Substitutions in a nanobody designed against a Tctex-1 family protein from Parabasalia

Target, a Tctex-1 family protein from Parabasalia: MSAPKFETDAVRSITDQSIQSTLNNQVYDHSAVNKWSSEILEMTLRTLCERFPAYKFVSQCLILQKAGGGLHVSSSCYWDSNSDGMVTVRWENESMHCIVSIYGLAVQ

Starting binder, a nanobody numbered sequentially along its chain: QVQLVQSGGGLVQAGGSLRLSCAASVRTYSEHLMGWYRQAPGKQRELVADINYRGMKDYADSGKGRFTISRDNAKNTVYLQMNRLKPEDTAVYYCHAIGFGETFKMAWGQGTQVTVSS

Computed backbone of the complex, before any changes:
Amino acid sequence: MSAPKFETDAVRSITDQSIQSTLNNQVYDHSAVNKWSSEILEMTLRTLCERFPAYKFVSQCLILQKAGGGLHVSSSCYWDSNSDGMVTVRWENESMHCIVSIYGLAVQ
Amino acid sequence: QVQLVQSGGGLVQAGGSLRLSCAASVRTYSEHLMGWYRQAPGKQRELVADINYRGMKDYADSGKGRFTISRDNAKNTVYLQMNRLKPEDTAVYYCHAIGFGETFKMAWGQGTQVTVSS
């Protein structure tokens, strides 16, 4: 009957929760960032795939130490704008930024 | 395993209201996404509402405008206020909590019956 709809608010809420659960009370630690990013993405994607089985998800996590430098990140998608979507979640504490992008593509 | 203690529910006439409560028994309650699913006989379990640690809320279309989810972090409790209830809201309502980490992944309450008579 209907094509699935990308639930932007739900994806943002789940992603924000997983970042918080992993990084809250942590101080930037270069030896830990690979583990942190993997945990954030695994928990986020596992929850999203269970909740939205009509979607495939692609994700990316950046963890940056606050050091005053700039960062530019961009993406472009050629897809079905009626059903596919993306969200970027920004999180920070005193020592670091975390930026997670989630892309959802509806599949049949 | 996290224990989720549900309360509320019962029988109510159409147009009435009920408030569901769900208390979590873990120290890291503020790190959980919490909310409710429901399952009517012969139907798949469906989301009703949830709320994350920051208070970001998500509502299913079926209850949007009638249901309100809220969170009391001091009591490790979430509430679902259901107003203007309809017979199609009749279902078993399950509290859920999603923890991100190795000690907790997903927990379900045992369910509470909500019955809306016409």

All structures and binding outcomes described here were computed rather than measured.

In trial 1, the Phe100→Leu variant, altered in the binder's CDR3, looked like a worse binder in the predictions than the starting design, which remained the template. Phe100 had rested against target Ser21 and Met43, whereas the variant could not be docked reliably. Leucine is hydrophobic but smaller, and may have covered this surface less well than a flat ring.

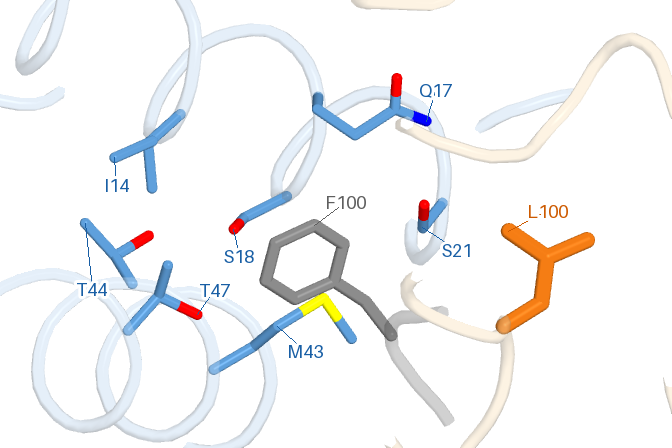
Phe100→Leu near target Ser21 and Met43, with the old side chain gray, the new one orange and target residues blue. Only one of the repeated predictions is pictured each time, with dashes for its possible hydrogen bonds; a bond that most other predictions lack is treated as absent in the text.

In trial 2, Phe100→Met was predicted to disfavor complex formation relative to the template and was discarded. Again no dependable binding mode emerged. A flexible nonpolar chain evidently replaced the ring no better than a branched one, suggesting that shape or aromatic character mattered beside target Met43.

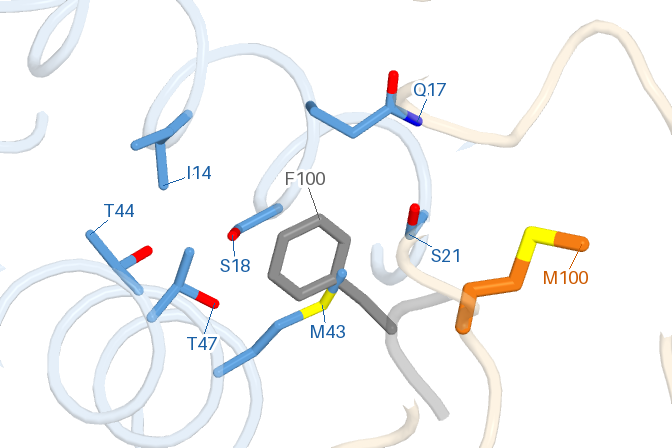
Phe100→Met near target Ser21 and Met43.

In trial 3, when Leu33→Val in CDR1 was applied with Asp50→Ser and Tyr53→Lys in CDR2, predicted binding fell sharply, and the template was kept. Leu33 had packed against target Gln17, Asp50 had formed a salt bridge with target Arg51, and Tyr53 had contacted target Asp16, Gln17 and Gln20. Serine could not supply the charge for that bridge, but with no reliable model, the loss could not be assigned to one substitution.

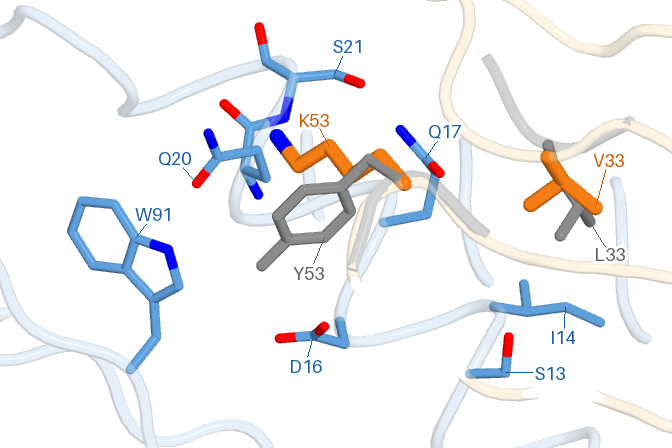
Tyr53→Lys and Leu33→Val, overlaid on the template's pose, near target Asp16, Gln17 and Gln20.

In trial 4, the combined effect of Tyr53→His, Met56→Tyr and Phe100→Asn was to weaken predicted binding greatly, so none was retained. The variant's placement was uncertain. Met56 in CDR2 had lain against target Ser13 and Asp16, where a rigid ring might fit poorly, and the small, polar Asn100 was an unlikely partner for target Met43. Histidine also shortened the reach of position 53 toward target Asp16.

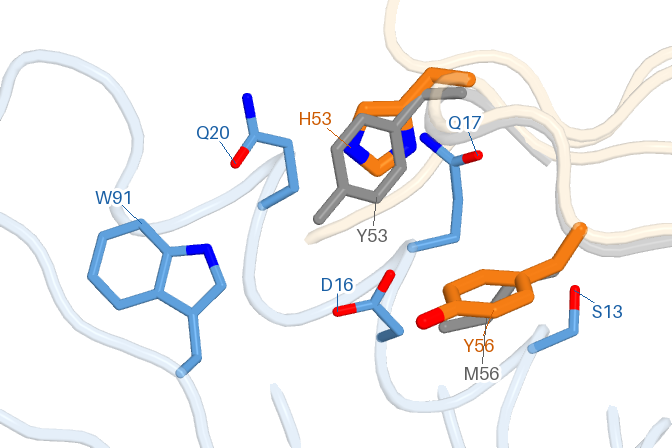
Tyr53→His and Met56→Tyr, overlaid on the template's pose, near target Ser13, Asp16 and Gln17.

In trial 5, with Asp50→Asn and Arg54→Thr in CDR2, the modelled binder appeared to bind far less tightly, and both were dropped. The original residues had formed salt bridges with target Arg51 and Asp16, respectively. Both replacements were neutral and the variant had no convincing pose, consistent with a need for at least one of these charge pairs.

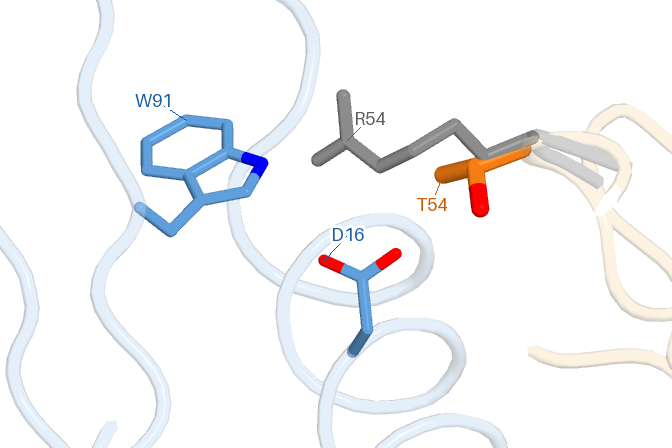
Arg54→Thr, overlaid on the template's pose, near target Asp16 and Trp91.

In trial 6, the outcome of Tyr53→Ile, Arg54→Lys and Phe100→Tyr was a large predicted loss of binding, which left the template unchanged. No trustworthy complex was obtained. Lysine kept the positive charge facing target Asp16 but lacked arginine's broad hydrogen-bonding group, isoleucine put a β-branched side chain into the CDR2 loop, and tyrosine added a hydroxyl to the ring beside target Met43. Any of these might have contributed.

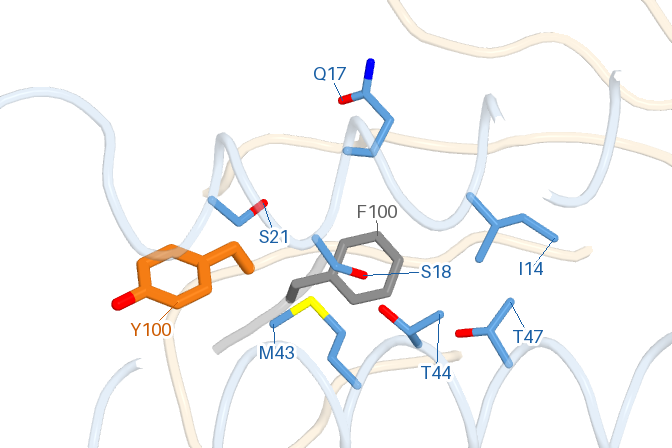
Phe100→Tyr near target Ser21 and Met43.

In trial 7, the variant carrying Leu33→Ile and Gly101→Glu was predicted to be a worse binder than the template and was set aside. Leu33 had packed on target Gln17, and Gly101 in CDR3 had only grazed target Met43. The new contacts could not be established, but altered branching at position 33, or a charged and less flexible residue next to Phe100, may have disturbed the fit.

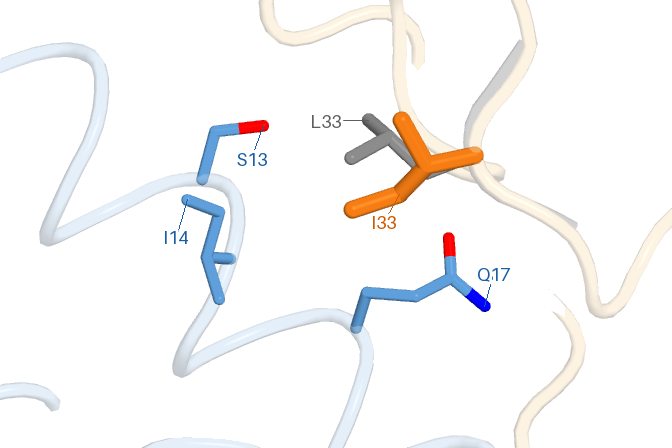
Leu33→Ile near target Ser13, Ile14 and Gln17.

In trial 8, Asp58→Tyr in CDR2 seemed, by computation, to favor complex formation strongly, and the variant became the template. Asp58 had touched target Ala10 and formed a salt bridge with target Arg51, but it also sat close to the like-charged target Glu7. Tyr58 gave up the bridge and packed across target Glu7, Asp9 and Ala10, while binder Phe100 gained contact with target Ile14. Relief of repulsion and the broader packing probably outweighed the lost ion pair, particularly since binder Asp50 was still available to target Arg51.

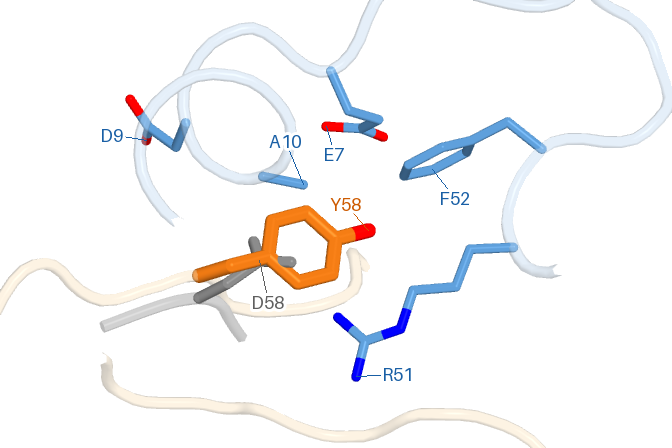
Asp58→Tyr near target Glu7, Asp9, Ala10 and Arg51.

In trial 9, when Tyr53→Lys and Tyr58→Phe were introduced, predicted binding dropped steeply, and the template was retained. Phe58 packed on the same three target residues as Tyr58. Lys53 kept the backbone hydrogen bond to target Gln17 and the packing on Gln17 and Gln20, but lost the contacts with target Asp16, and binder Phe100 lost its contact with target Ile14. In return, binder Tyr37 hydrogen-bonded to target Arg51, and binder Arg54 packed on target Asp16 and Gln20. These mixed changes did not clearly explain so large a decline.

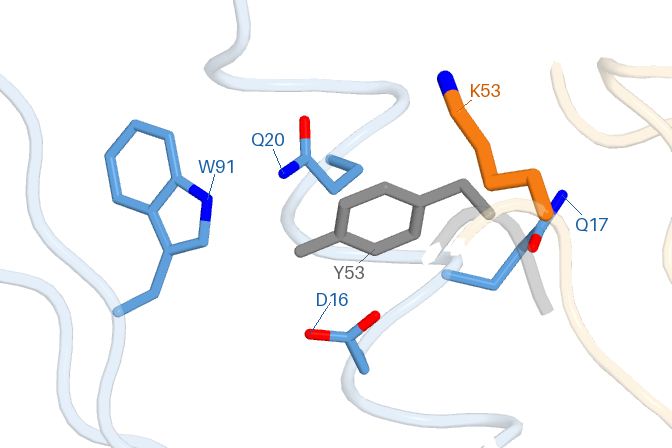
Tyr53→Lys near target Asp16, Gln17 and Gln20.

In trial 10, Tyr29→Asp, Tyr58→Ser and Phe100→Tyr together weakened predicted binding severely and were rejected. Position 29 in CDR1 made no persistent contact with either side chain. Ser58 still touched target Asp9 and Ala10 but no longer reached Glu7. Phe100 had packed on target Ile14, Gln17, Ser18 and Met43, whereas Tyr100 touched only Ser21 and Met43. Reduced packing at both sites plausibly contributed.

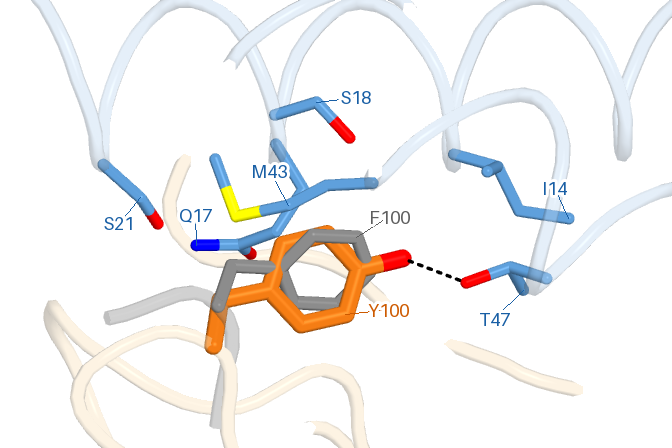
Phe100→Tyr near target Ile14, Gln17, Ser18, Ser21 and Met43.

In trial 11, with Met56→Leu and Glu102→Pro, the binder was predicted to bind more tightly, and both entered the template. Leu56 preserved methionine's packing on target Arg12, Ser13 and Asp16 and added a backbone hydrogen bond to Ser13. Binder Tyr37 also gained a hydrogen bond to target Arg51. Position 102 had no lasting contact before or after. Leucine may have seated CDR2 more closely and proline may have stiffened CDR3, but neither was tested alone.

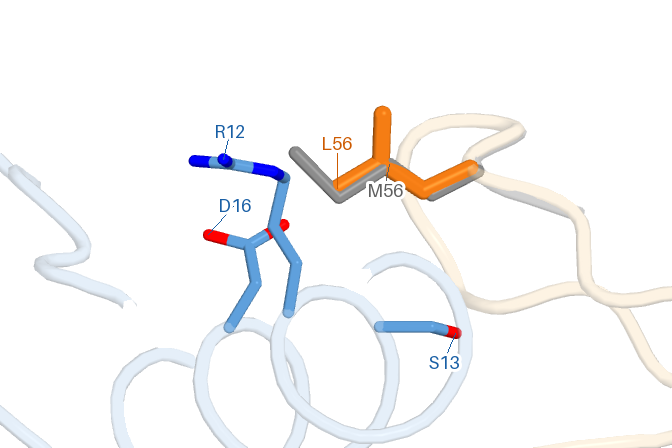
Met56→Leu near target Arg12, Ser13 and Asp16.

In trial 12, the outcome of Ser30→Thr, Arg54→His and Tyr58→Met was a major loss of computed binding, and the template stood. The variant could not be positioned with confidence. Ser30 in CDR1 had only brushed target Gln17 and Gln20, making the other sites likelier causes. Histidine, short and mostly neutral, was a poor substitute in the salt bridge with target Asp16, and methionine offered no ring to lay over target Glu7, Asp9 and Ala10.

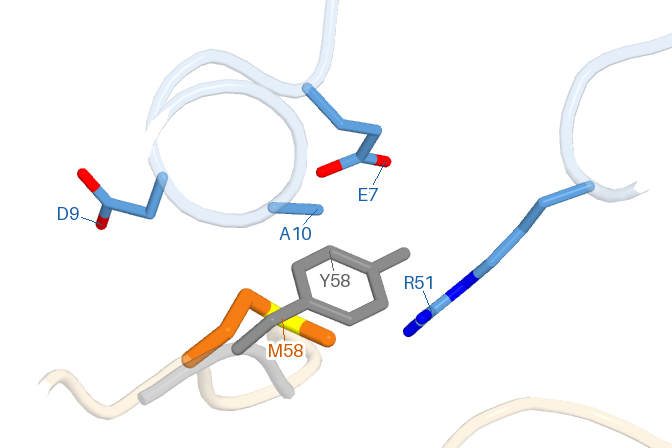
Tyr58→Met near target Glu7, Asp9 and Ala10.

In trial 13, the variant with Tyr29→Phe, Tyr53→Gly and Phe104→His looked like a better binder in the predictions and replaced the template. Position 29 stayed clear of the target. Gly53 lost all of tyrosine's side-chain contacts but kept the backbone hydrogen bond to target Gln17. Its neighbor Arg54 gained packing on target Asp16 and Gln20 and a hydrogen bond to Gln20, while binder Asn52 lost its packing on target Ser13. In CDR3, where Phe104 had made no steady contact, His104 packed on target Arg46 and hydrogen-bonded to Thr47.

The Tyr53 side chain was therefore dispensable in this setting. Glycine may have given the loop a freedom that lysine, histidine and isoleucine had not, although the gain could equally have come from the polar ring of His104.

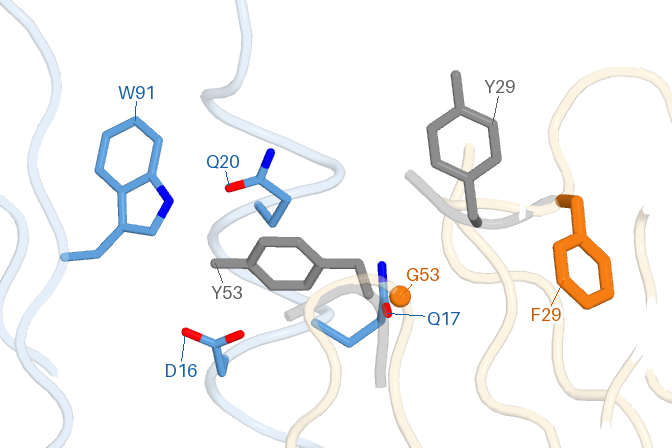
Tyr53→Gly and Tyr29→Phe, shown with target Asp16, Gln17 and Gln20.

In trial 14, Glu31→Tyr, Leu33→Gly and Arg54→Tyr were predicted to disfavor complex formation strongly relative to the template and were not kept. No credible pose was found. Tyrosine could not reproduce the salt bridge from Arg54 to target Asp16, and the contacts with target Gln20 were also put at risk. Glu31 and Leu33 had touched the target only lightly, though removing the leucine side chain may have loosened CDR1.

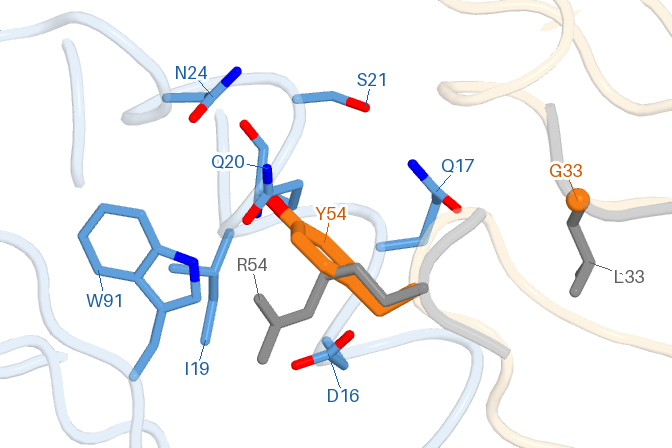
Arg54→Tyr and Leu33→Gly, overlaid on the template's pose, near target Asp16, Gln17 and Gln20.

In trial 15, when Leu56→Asn was applied alone, predicted binding went down, so leucine stayed. Asn56 kept the backbone hydrogen bond and packing with target Ser13 but lost the packing on target Asp16. Because the two side chains are similar in size, the result suggested that a nonpolar surface suited this stretch of helix better than an amide.

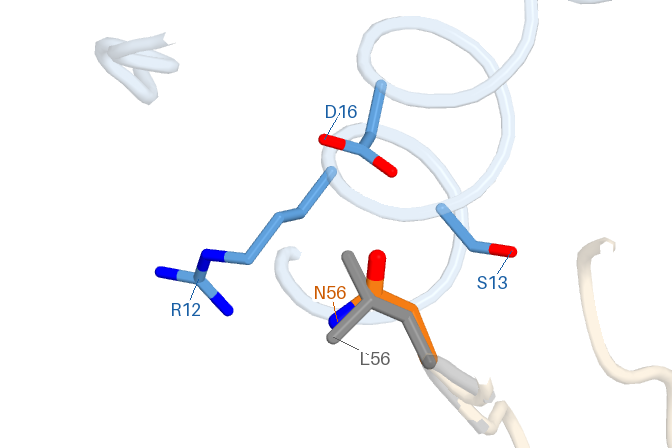
Leu56→Asn near target Arg12, Ser13 and Asp16.

In trial 16, the effect of Glu31→Asp, His32→Tyr and Lys57→Ile was to strengthen predicted binding, and all three were carried into the template. Glu31 had only skimmed target Gln17 and Ser21, whereas the shorter Asp31 hydrogen-bonded to Ser21. Position 32 in CDR1 remained in marginal contact with target Gln17, as did position 57 in CDR2 with target Asp9, and binder His104 lost its hydrogen bond to target Thr47. The new bond to Ser21 was a plausible but unproven source of the gain.

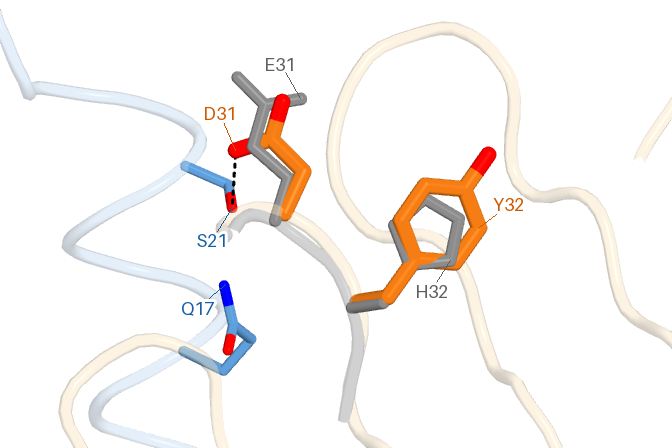
Glu31→Asp and His32→Tyr near target Gln17 and Ser21.

In trial 17, with Tyr32→Ile, Asn52→Asp and Phe100→Tyr, the modelled binder appeared to bind much less tightly, and the template was unchanged. The complex could not be modelled reliably. Asn52 in CDR2 had hydrogen-bonded to target Asp16 and the backbone of target Ser13, and had packed on target Gln17. Aspartate lacked the amide donor and would be expected to repel Asp16. The added hydroxyl at position 100 and the loss of the ring at position 32 may also have contributed.

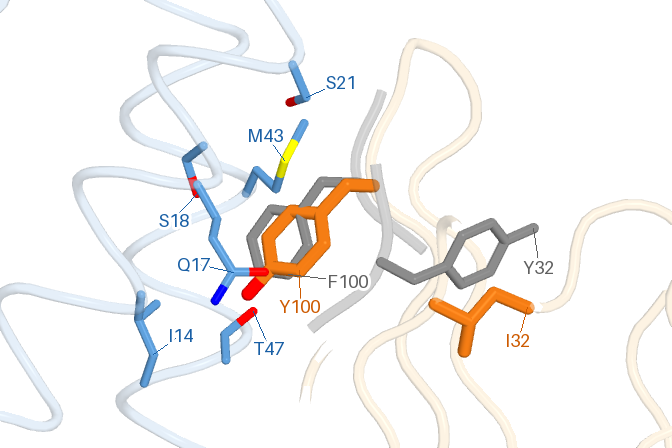
Phe100→Tyr and Tyr32→Ile, shown with target Ile14, Gln17, Ser18 and Met43.

In trial 18, the outcome of Tyr32→Lys and Leu33→Ala was a large predicted loss of binding, and both were discarded. The variant had no dependable pose. Tyr32 had only grazed target Gln17, and Leu33 had lightly touched target Ser13, Ile14, Gln17 and Arg51. Such slight contacts did not explain the loss, which may instead have reflected a role in supporting the binder's loops.

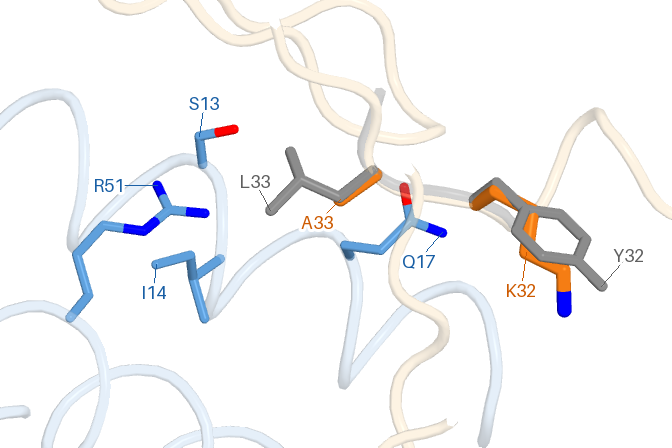
Leu33→Ala and Tyr32→Lys, overlaid on the template's pose, near target Ser13, Ile14, Gln17 and Arg51.

The best design overall was the template from trial 16, which had a confidently modelled interface and was predicted to bind far better than the starting design. It carried Tyr29→Phe, Glu31→Asp, His32→Tyr, Tyr53→Gly, Met56→Leu, Lys57→Ile, Asp58→Tyr, Glu102→Pro and Phe104→His.

Final binder sequence: QVQLVQSGGGLVQAGGSLRLSCAASVRTFSDYLMGWYRQAPGKQRELVADINGRGLIYYADSGKGRFTISRDNAKNTVYLQMNRLKPEDTAVYYCHAIGFGPTHKMAWGQGTQVTVSS

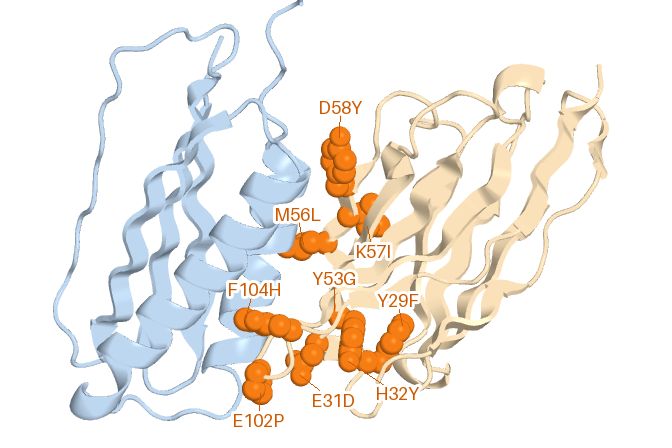
The final complex, with the target pale blue, the binder pale orange and side chains that differ from the start as orange spheres.

The predictions favored a binder that met the target helix from Asp9 to Ser21 mainly through CDR2. There they favored the amide of Asn52 and the positive charge of Arg54 facing target Asp16, nonpolar Leu56 against target Ser13 and Asp16, and the uncharged ring of Tyr58 over target Glu7, Asp9 and Ala10. Target Gln17 was held by backbone hydrogen bonds from binder Ser30 and Gly53, which needed no side chain, and target Ser21 by the short acidic side chain of binder Asp31. Binder Asp50 and Leu47 supplied a countercharge and packing for target Arg51, and binder Asp61 paired with target Lys5. In CDR3, the predictions favored a plain aromatic ring, Phe100, against target Ile14, Gln17, Ser18 and Met43, with polar His104 finally packing on target Met43 and hydrogen-bonding to Arg46.

Single substitutions argued against an acidic residue at binder position 58, a polar amide at 56, and leucine or methionine at 100. Every variant that replaced binder Leu33, Asp50, Asn52 or Arg54, or placed tyrosine at 100, was also predicted to bind worse, although these changes were tested only in combination with others.